# Side-chain substitutions in a nanobody designed against a LexA-type DNA-binding domain

The target was a Comamonadaceae protein containing a LexA repressor DNA-binding domain, and the sequence used may represent just one domain of it. The site considered here was largely helical, with contributions from neighbouring loops and a strand. All structures and binding outcomes below were inferred by computation, and none was measured.

Target sequence: MRAPSERSLQVLAFMREFLAENDQLPPACVIAKHFGWASANAAQEHINSLRGHGLVETNACGKLRFVRATPNATE

Starting nanobody sequence: QVQLVESGGGVVQAGGSLRLSCAASGSGVIILVMAWYRQAPGNVRRLVAAIMTGDGKTNYEDSVRGRFTISRDNAENTVSLQMNSLKPEDTAIYYCNVFSYDDENFRGEDSWGQGTQVTVSS

The predicted pose of the binder on its target:
Amino acid sequence: MRAPSERSLQVLAFMREFLAENDQLPPACVIAKHFGWASANAAQEHINSLRGHGLVETNACGKLRFVRATPNATE
Amino acid sequence: QVQLVESGGGVVQAGGSLRLSCAASGSGVIILVMAWYRQAPGNVRRLVAAIMTGDGKTNYEDSVRGRFTISRDNAENTVSLQMNSLKPEDTAIYYCNVFSYDDENFRGEDSWGQGTQVTVSS
């Protein structure tokens, strides 16, 4: 498996910072706005790459989150 | 894995200045965010300042904005926090934090320094 691209890693870094401020990961449109991209599609491609690398996932509501180390001891 | 060595803490009078430094070392990682957190007695550890290594953008807690400056030396993987106009409420243990991509294990990882005490006397 190849490492994520440098730009995808910059997206990951932004997602980490956004989570710290907002208690959730940013949607594709917010990512695109931050990086100055004309379309959310470019951001979605990076999100898809990060998901394929196992770095982010979707929760039961379809919202993005960082991959959790364990399911949760409290179940 | 990333190993962090912090320095620069101490005791200072209100209105004074301190500069914290944190050197990061490790192989097989790409450093993405470098940050300082602090923890006062009886409180949770809270973000003070962060810098993204890709574009150099910074983020600050509201209470330190304009007084603290985070900076990074790319050549040495060292992050610094210049703390000016210090107040007694800035008293805390300050922790260096690095968020990195671990190329060996293919995951994001947070690493923490040992903590350095900053005490601001009135």

Residues are numbered sequentially along each chain, without an antibody numbering scheme. Each mutant was built from, and compared with, the best design up to that point, called the reference. The first reference was the starting nanobody, which could not be placed reliably on the target.

## 1. F106→G

The substitution F106→G removed an aromatic side chain from CDR3, for which no contacts could be assigned. Modelling suggested that it left binding essentially unchanged, and it was not retained. G106 only grazed the target's H53 and L55, and glycine offers no side chain with which to anchor a loop.

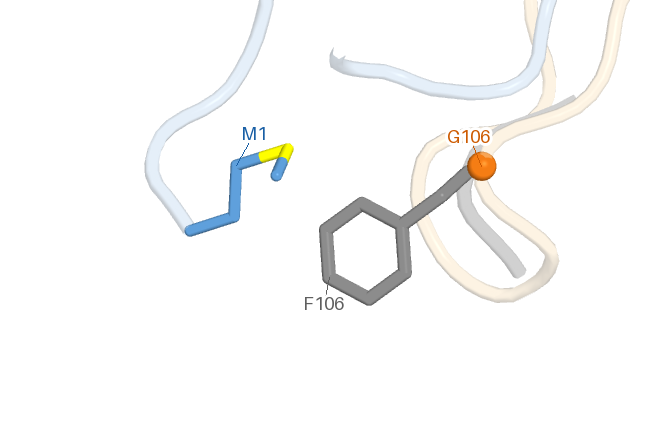
F106→G and target M1, with the old side chain in gray, the new one in orange and the target in blue. Throughout, dashed lines are the polar contacts of just the one model drawn; the text follows the consensus of the predictions, so the two can differ.

## 2. G54→L and K57→R

Two CDR2 residues, likewise without assignable contacts, were changed together by G54→L and K57→R. Interaction with the target was predicted to be favoured, and this mutant became the reference. L54 lay against the target's L9 and Q10, while R57 rested on target H34 and hydrogen-bonded to it. Added hydrophobic surface and arginine's longer polar reach may both have helped to locate the loop, but their contributions were not separated.

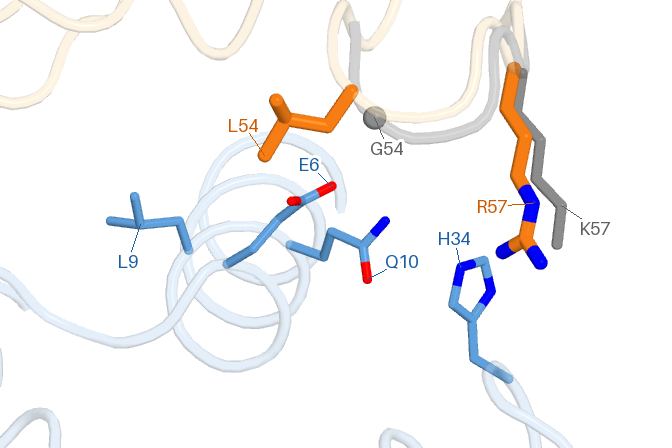
G54→L and K57→R with target E6, L9, Q10 and H34.

## 3. N59→Q and Y101→L

This mutant combined N59→Q in CDR2 with Y101→L in CDR3. N59 had hydrogen-bonded to the target's E21, and Y101 had covered target P4, L9 and L55. Relative to the reference, the mutant was probably the weaker binder, and it was set aside. It had no dependable binding orientation. A longer amide might have misplaced the hydrogen bond, or leucine might have covered too little of the apolar patch.

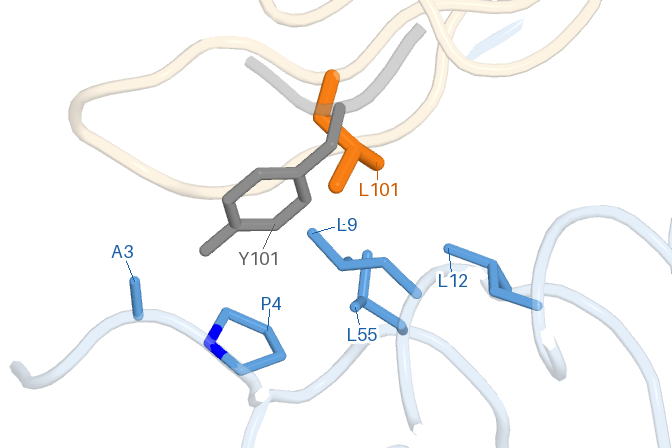
Y101→L with target A3, P4, L9, L12 and L55.

## 4. R57→F and F99→D

R57→F replaced the CDR2 hydrogen-bond partner of target H34, while F99→D replaced a CDR3 ring lying against target L12 and R16. The model suggested that the pair loosened binding greatly, and both were discarded. No reliable complex emerged. Phenylalanine could not reproduce arginine's hydrogen bond, and aspartate, although complementary in charge to R16, would have been costly to bury beside L12. Either could have been responsible.

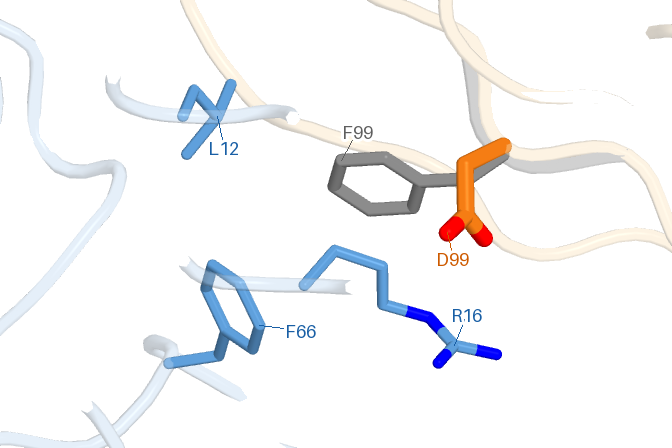
F99→D, overlaid on the reference pose, with target L12, R16 and F66.

## 5. G108→L

G108→L added a side chain at a CDR3 position that had only brushed the target's L55. Interaction was predicted to be strongly favoured, and the substitution was carried forward. L108 nestled against target L12, L55 and F66. The binder's I30 and L32 also gained contact with target L9, although its L47 left target E21 and its F99 left target L12. Leucine probably filled a hydrophobic hollow that glycine had left vacant.

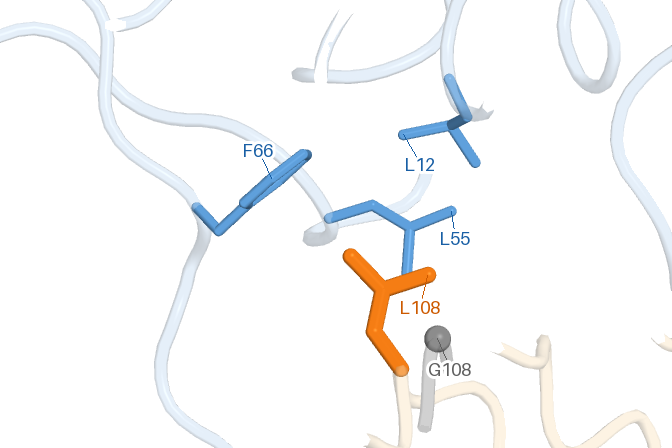
G108→L with target L12, L55 and F66.

## 6. F99→Y

F99→Y added a hydroxyl to the CDR3 ring that now contacted the target's R16 and F66. The mutant was probably a much weaker binder than the reference and was dropped. Y99 stayed against R16 but lost F66. The size of the predicted penalty suggested that this largely apolar environment had little room for a polar group at the tip of the ring.

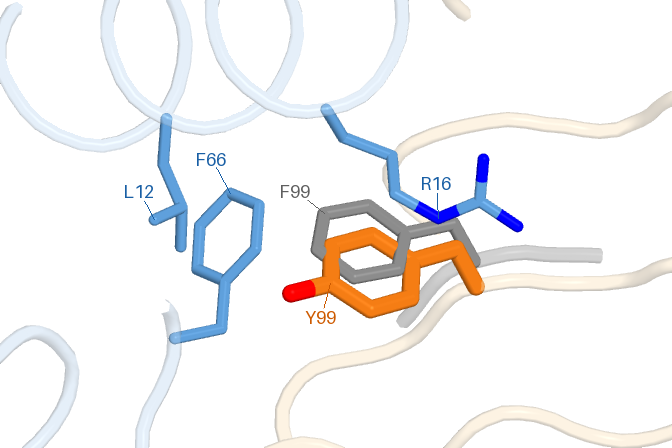
F99→Y with target L12, R16 and F66.

## 7. L54→P and R57→N

L54→P and R57→N altered the CDR2 residues that lay against target L9 and Q10 and against target H34, respectively. The modelled complex indicated looser binding, so the reference was kept. P54 contacted Q10 and A13 but not L9, N57 scarcely reached H34, and the binder's V33 picked up target R16. Shorter reach at either position, or proline's constraint on the backbone, could have accounted for the result.

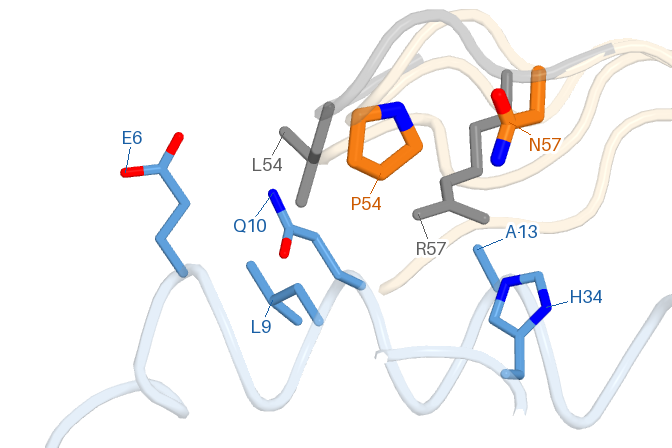
L54→P and R57→N with target E6, L9, Q10, A13 and H34.

## 8. V33→A

V33→A shortened a CDR1 side chain that sat against the target's A13 and E17. Interaction was predicted to be disfavoured, and the substitution was rejected. A33 made no consistent contact. Target E17 instead formed a salt bridge with the binder's R57 and a hydrogen bond with its N59, but these polar gains apparently did not compensate for the lost packing against the helix.

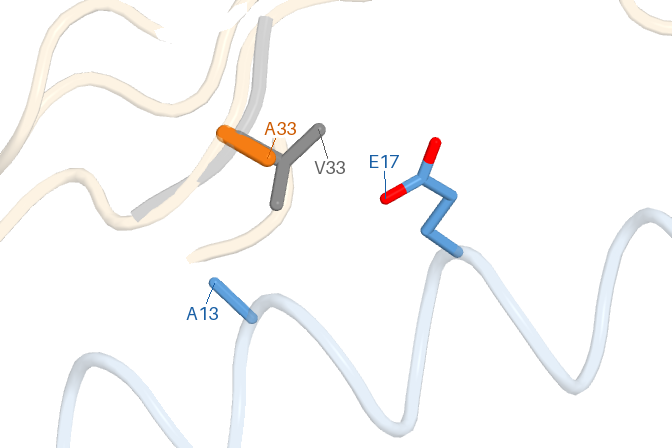
V33→A with target A13 and E17.

## 9. Y101→K

Y101→K placed a positive charge where the CDR3 tyrosine had spread across target A3, P4, L9 and L55. This mutant was probably far weaker than the reference and was not pursued. Its position on the target became uncertain. A narrow, charged chain was presumably a poor replacement for a broad ring on this apolar surface, in keeping with the result for the mutant carrying Y101→L.

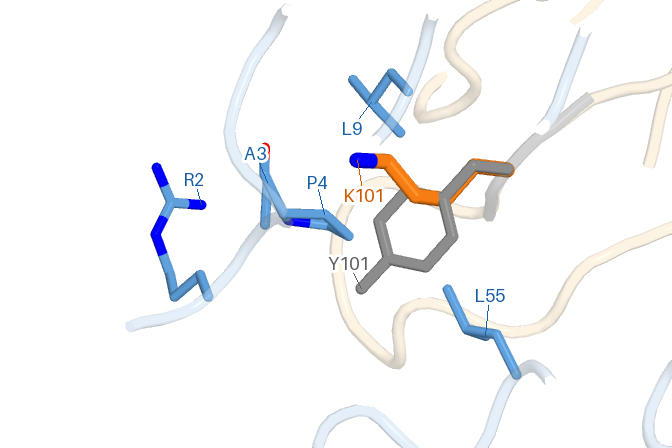
Y101→K, overlaid on the reference pose, with target R2, A3, P4, L9 and L55.

## 10. F99→W and R107→K

In CDR3, F99→W enlarged the ring touching target R16 and F66, and R107→K changed a residue that only skimmed target L55. Modelling suggested that binding loosened, and neither was adopted. W99 contacted target L12, R16 and F66, and K107 remained peripheral, but the binder's L108 lost F66. The larger indole may have crowded its neighbour, although an effect of the lysine could not be excluded.

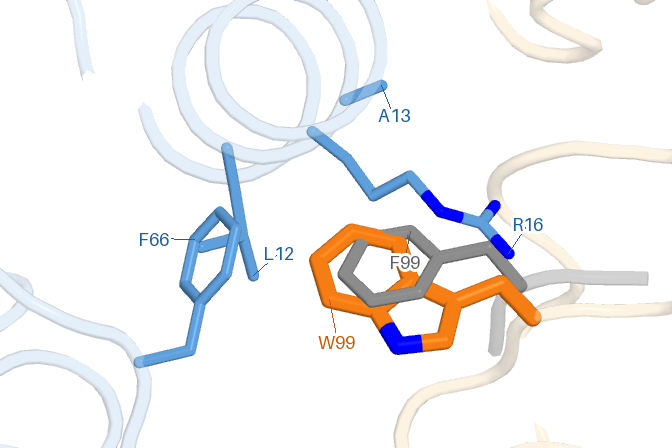
F99→W with target L12, A13, R16 and F66.

## 11. V33→L

V33→L lengthened the CDR1 side chain facing the target's A13 and E17. Interaction was predicted to be favoured, making this mutant the new reference. L33 lay along target R16 and E17, and further contacts formed between binder L47 and target E21, binder N59 and target E17, and binder F99 and target L12. Leucine probably reached the aliphatic stems of the charged residues and seated the surrounding interface more closely.

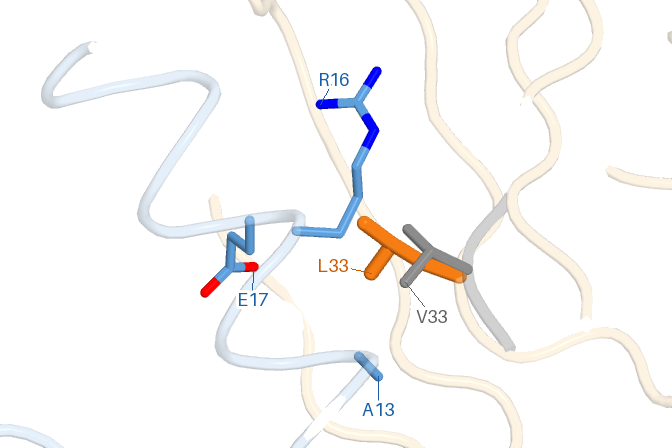
V33→L with target A13, R16 and E17.

## 12. F99→K

F99→K replaced the CDR3 ring that now rested among target L12, R16 and F66. Compared with the reference, the mutant was probably a far weaker binder, and it was abandoned. It could not be docked with confidence. Lysine would have removed aromatic packing while bringing a like charge close to R16, again suggesting that this position needed an apolar occupant.

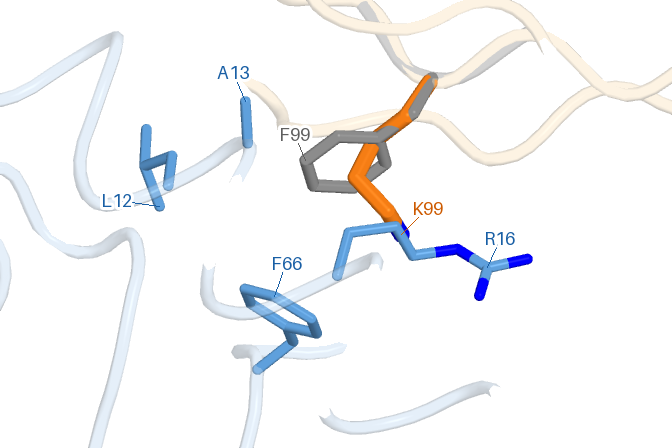
F99→K, overlaid on the reference pose, with target L12, A13, R16 and F66.

## 13. L54→W and R107→V

L54→W enlarged the CDR2 contact with target L9 and Q10, while R107→V shortened a CDR3 residue that grazed target L55 and A69. The model indicated much looser binding, and the reference stood. W54 touched Q10 and A13 but not L9, and V107 stayed marginal. Binder N59 gained a hydrogen bond to target E17, but binder L33 and M52 lost target R16 and F14, respectively. Tryptophan may have displaced the loop, though its effect was not isolated.

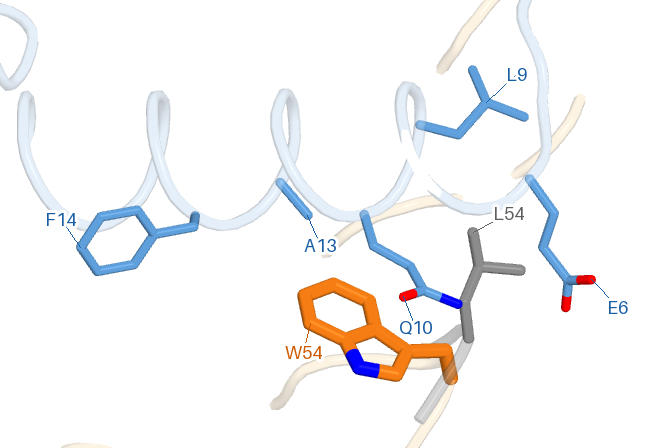
L54→W with target E6, L9, Q10, A13 and F14.

## 14. D55→T

D55→T removed a negative charge from a CDR2 residue in slight contact with the target's Q10. Interaction was predicted to be largely unaffected, and aspartate was retained. T55 sat more fully against Q10, but closer contact with this polar side chain seemed to add little.

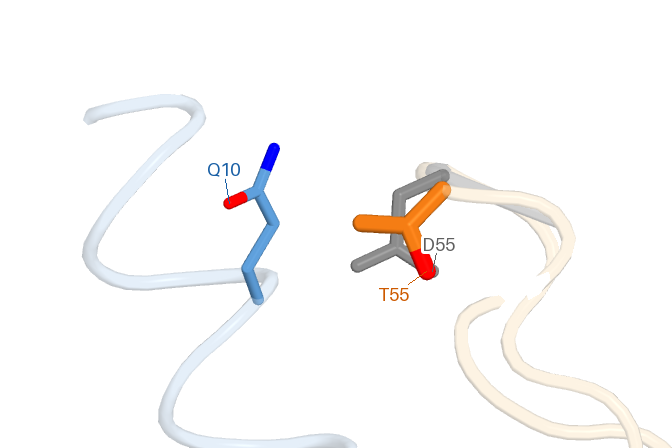
D55→T with target Q10.

## 15. D103→L

D103→L introduced a hydrophobic residue where CDR3 just reached the target's A3. The mutant was probably about as good a binder as the reference, which was kept. L103 touched A3 as lightly as aspartate had, and presumably buried too little surface to matter.

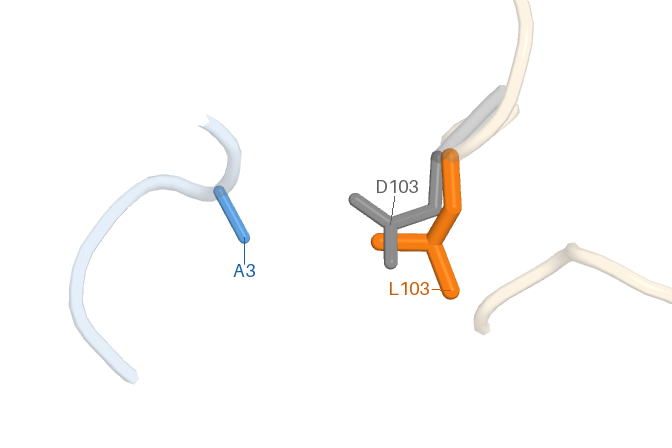
D103→L with target A3.

## 16. D103→Y

D103→Y placed an aromatic ring at the same CDR3 position beside target A3. The modelled complex suggested no appreciable change in binding, and the substitution was not adopted. Y103 found no stable partner, although binder R57 gained a hydrogen bond to the backbone of target H34. Similar predictions for three dissimilar residues implied that position 103 was mostly exposed to solvent.

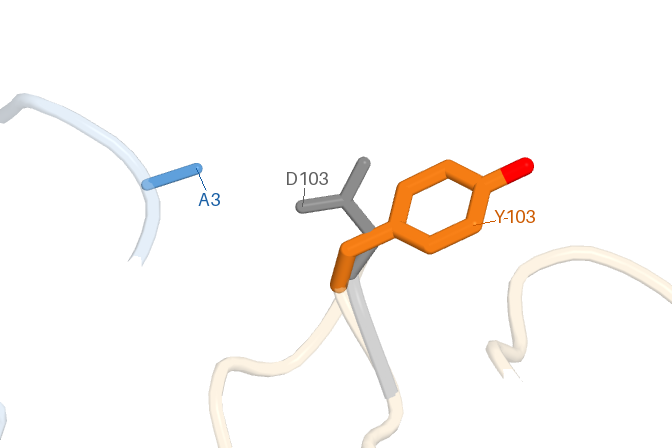
D103→Y with target A3.

## 17. R107→I and L108→F

R107→I and L108→F changed adjacent CDR3 residues, the first grazing target L55 and A69 and the second seated against target L12, L55 and F66. Interaction was predicted to be disfavoured, and the pair was discarded. I107 remained peripheral, while F108 kept L55 and F66 but lost L12. Binder F99 and F106 gained target A13 and R2, respectively, whereas binder I30 lost target L9 and binder L32 lost target L12. The rigid ring may have shifted the interface, although losing arginine could also have contributed.

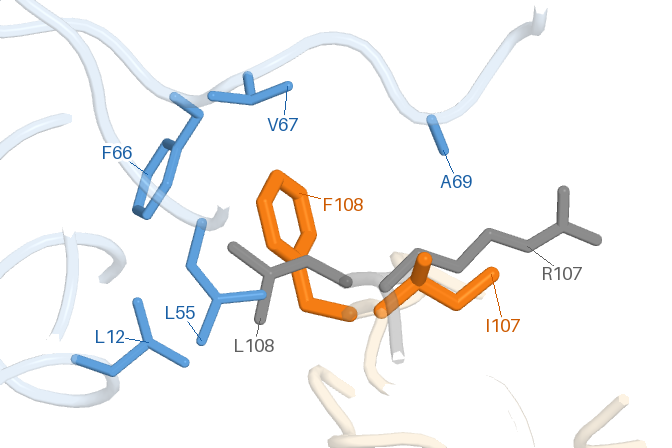
R107→I and L108→F with target L12, L55, F66, V67 and A69.

## 18. L33→K

L33→K introduced a charge at the CDR1 position lying along target R16 and E17. The mutant was probably a much weaker binder than the reference and was rejected. No trustworthy binding geometry was obtained. Lysine could in principle have paired with E17, but repulsion from R16 and the cost of burying its charge likely dominated.

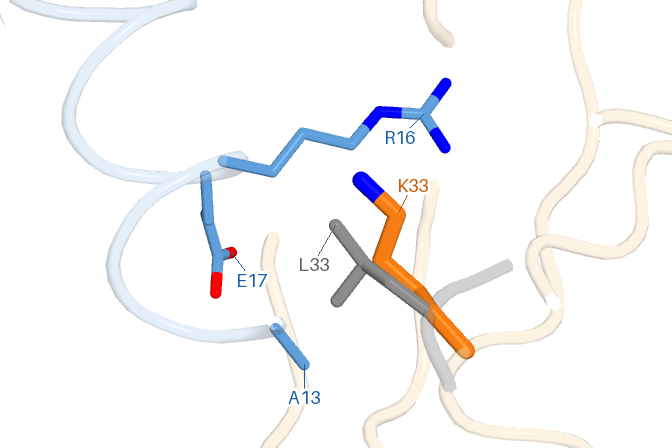
L33→K, overlaid on the reference pose, with target A13, R16 and E17.

## The resulting design and the target's preferences

The best design overall was mutant 11, which carried V33→L, G54→L, K57→R and G108→L. It had a confidently modelled interface and was predicted to bind far better than the starting nanobody.

Final nanobody sequence: QVQLVESGGGVVQAGGSLRLSCAASGSGVIILLMAWYRQAPGNVRRLVAAIMTLDGRTNYEDSVRGRFTISRDNAENTVSLQMNSLKPEDTAIYYCNVFSYDDENFRLEDSWGQGTQVTVSS

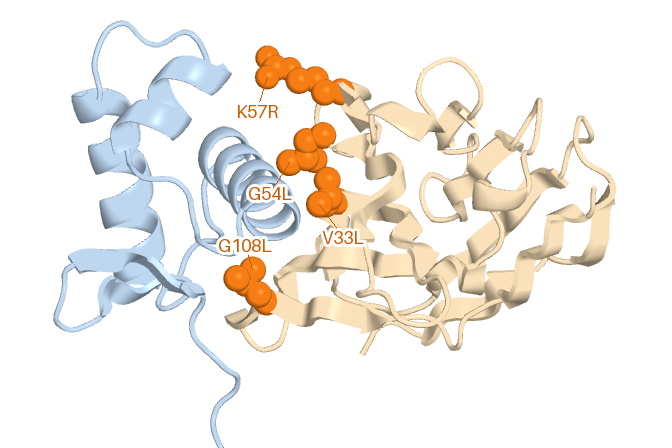
The final complex, with the target in pale blue, the binder in pale orange and the side chains that differ from the start as orange spheres.

The predictions favoured hydrophobic coverage of the target's P4, L9, L12, L55 and F66. In CDR3, this meant leucine at 108, phenylalanine at 99 and the broad tyrosine ring at 101, supported by I30 and L32 in CDR1. Along the target helix, leucine was preferred at binder position 33, and L54 and M52 extended the apolar contact, although the benefit of L54 was predicted only together with R57.

Polar interactions complemented this core in the model. Target R16 formed a salt bridge with binder D110 and hydrogen bonds with binder Y37 and N97, none of which was varied. Binder N59 hydrogen-bonded to target E21, and binder R57 to target H34.

The predictions argued against lysine at binder positions 33, 99 and 101, a hydroxyl on the ring at 99, and shortening at 33. Larger aromatics at 54, 99 and 108 also appeared unfavourable, though only in paired substitutions, and the changes tried at 55, 103 and 106 made little difference. Overall, the models favoured apolar side chains that filled the central contacts without crowding them, with charge confined to positions that had a suitable polar partner or access to solvent.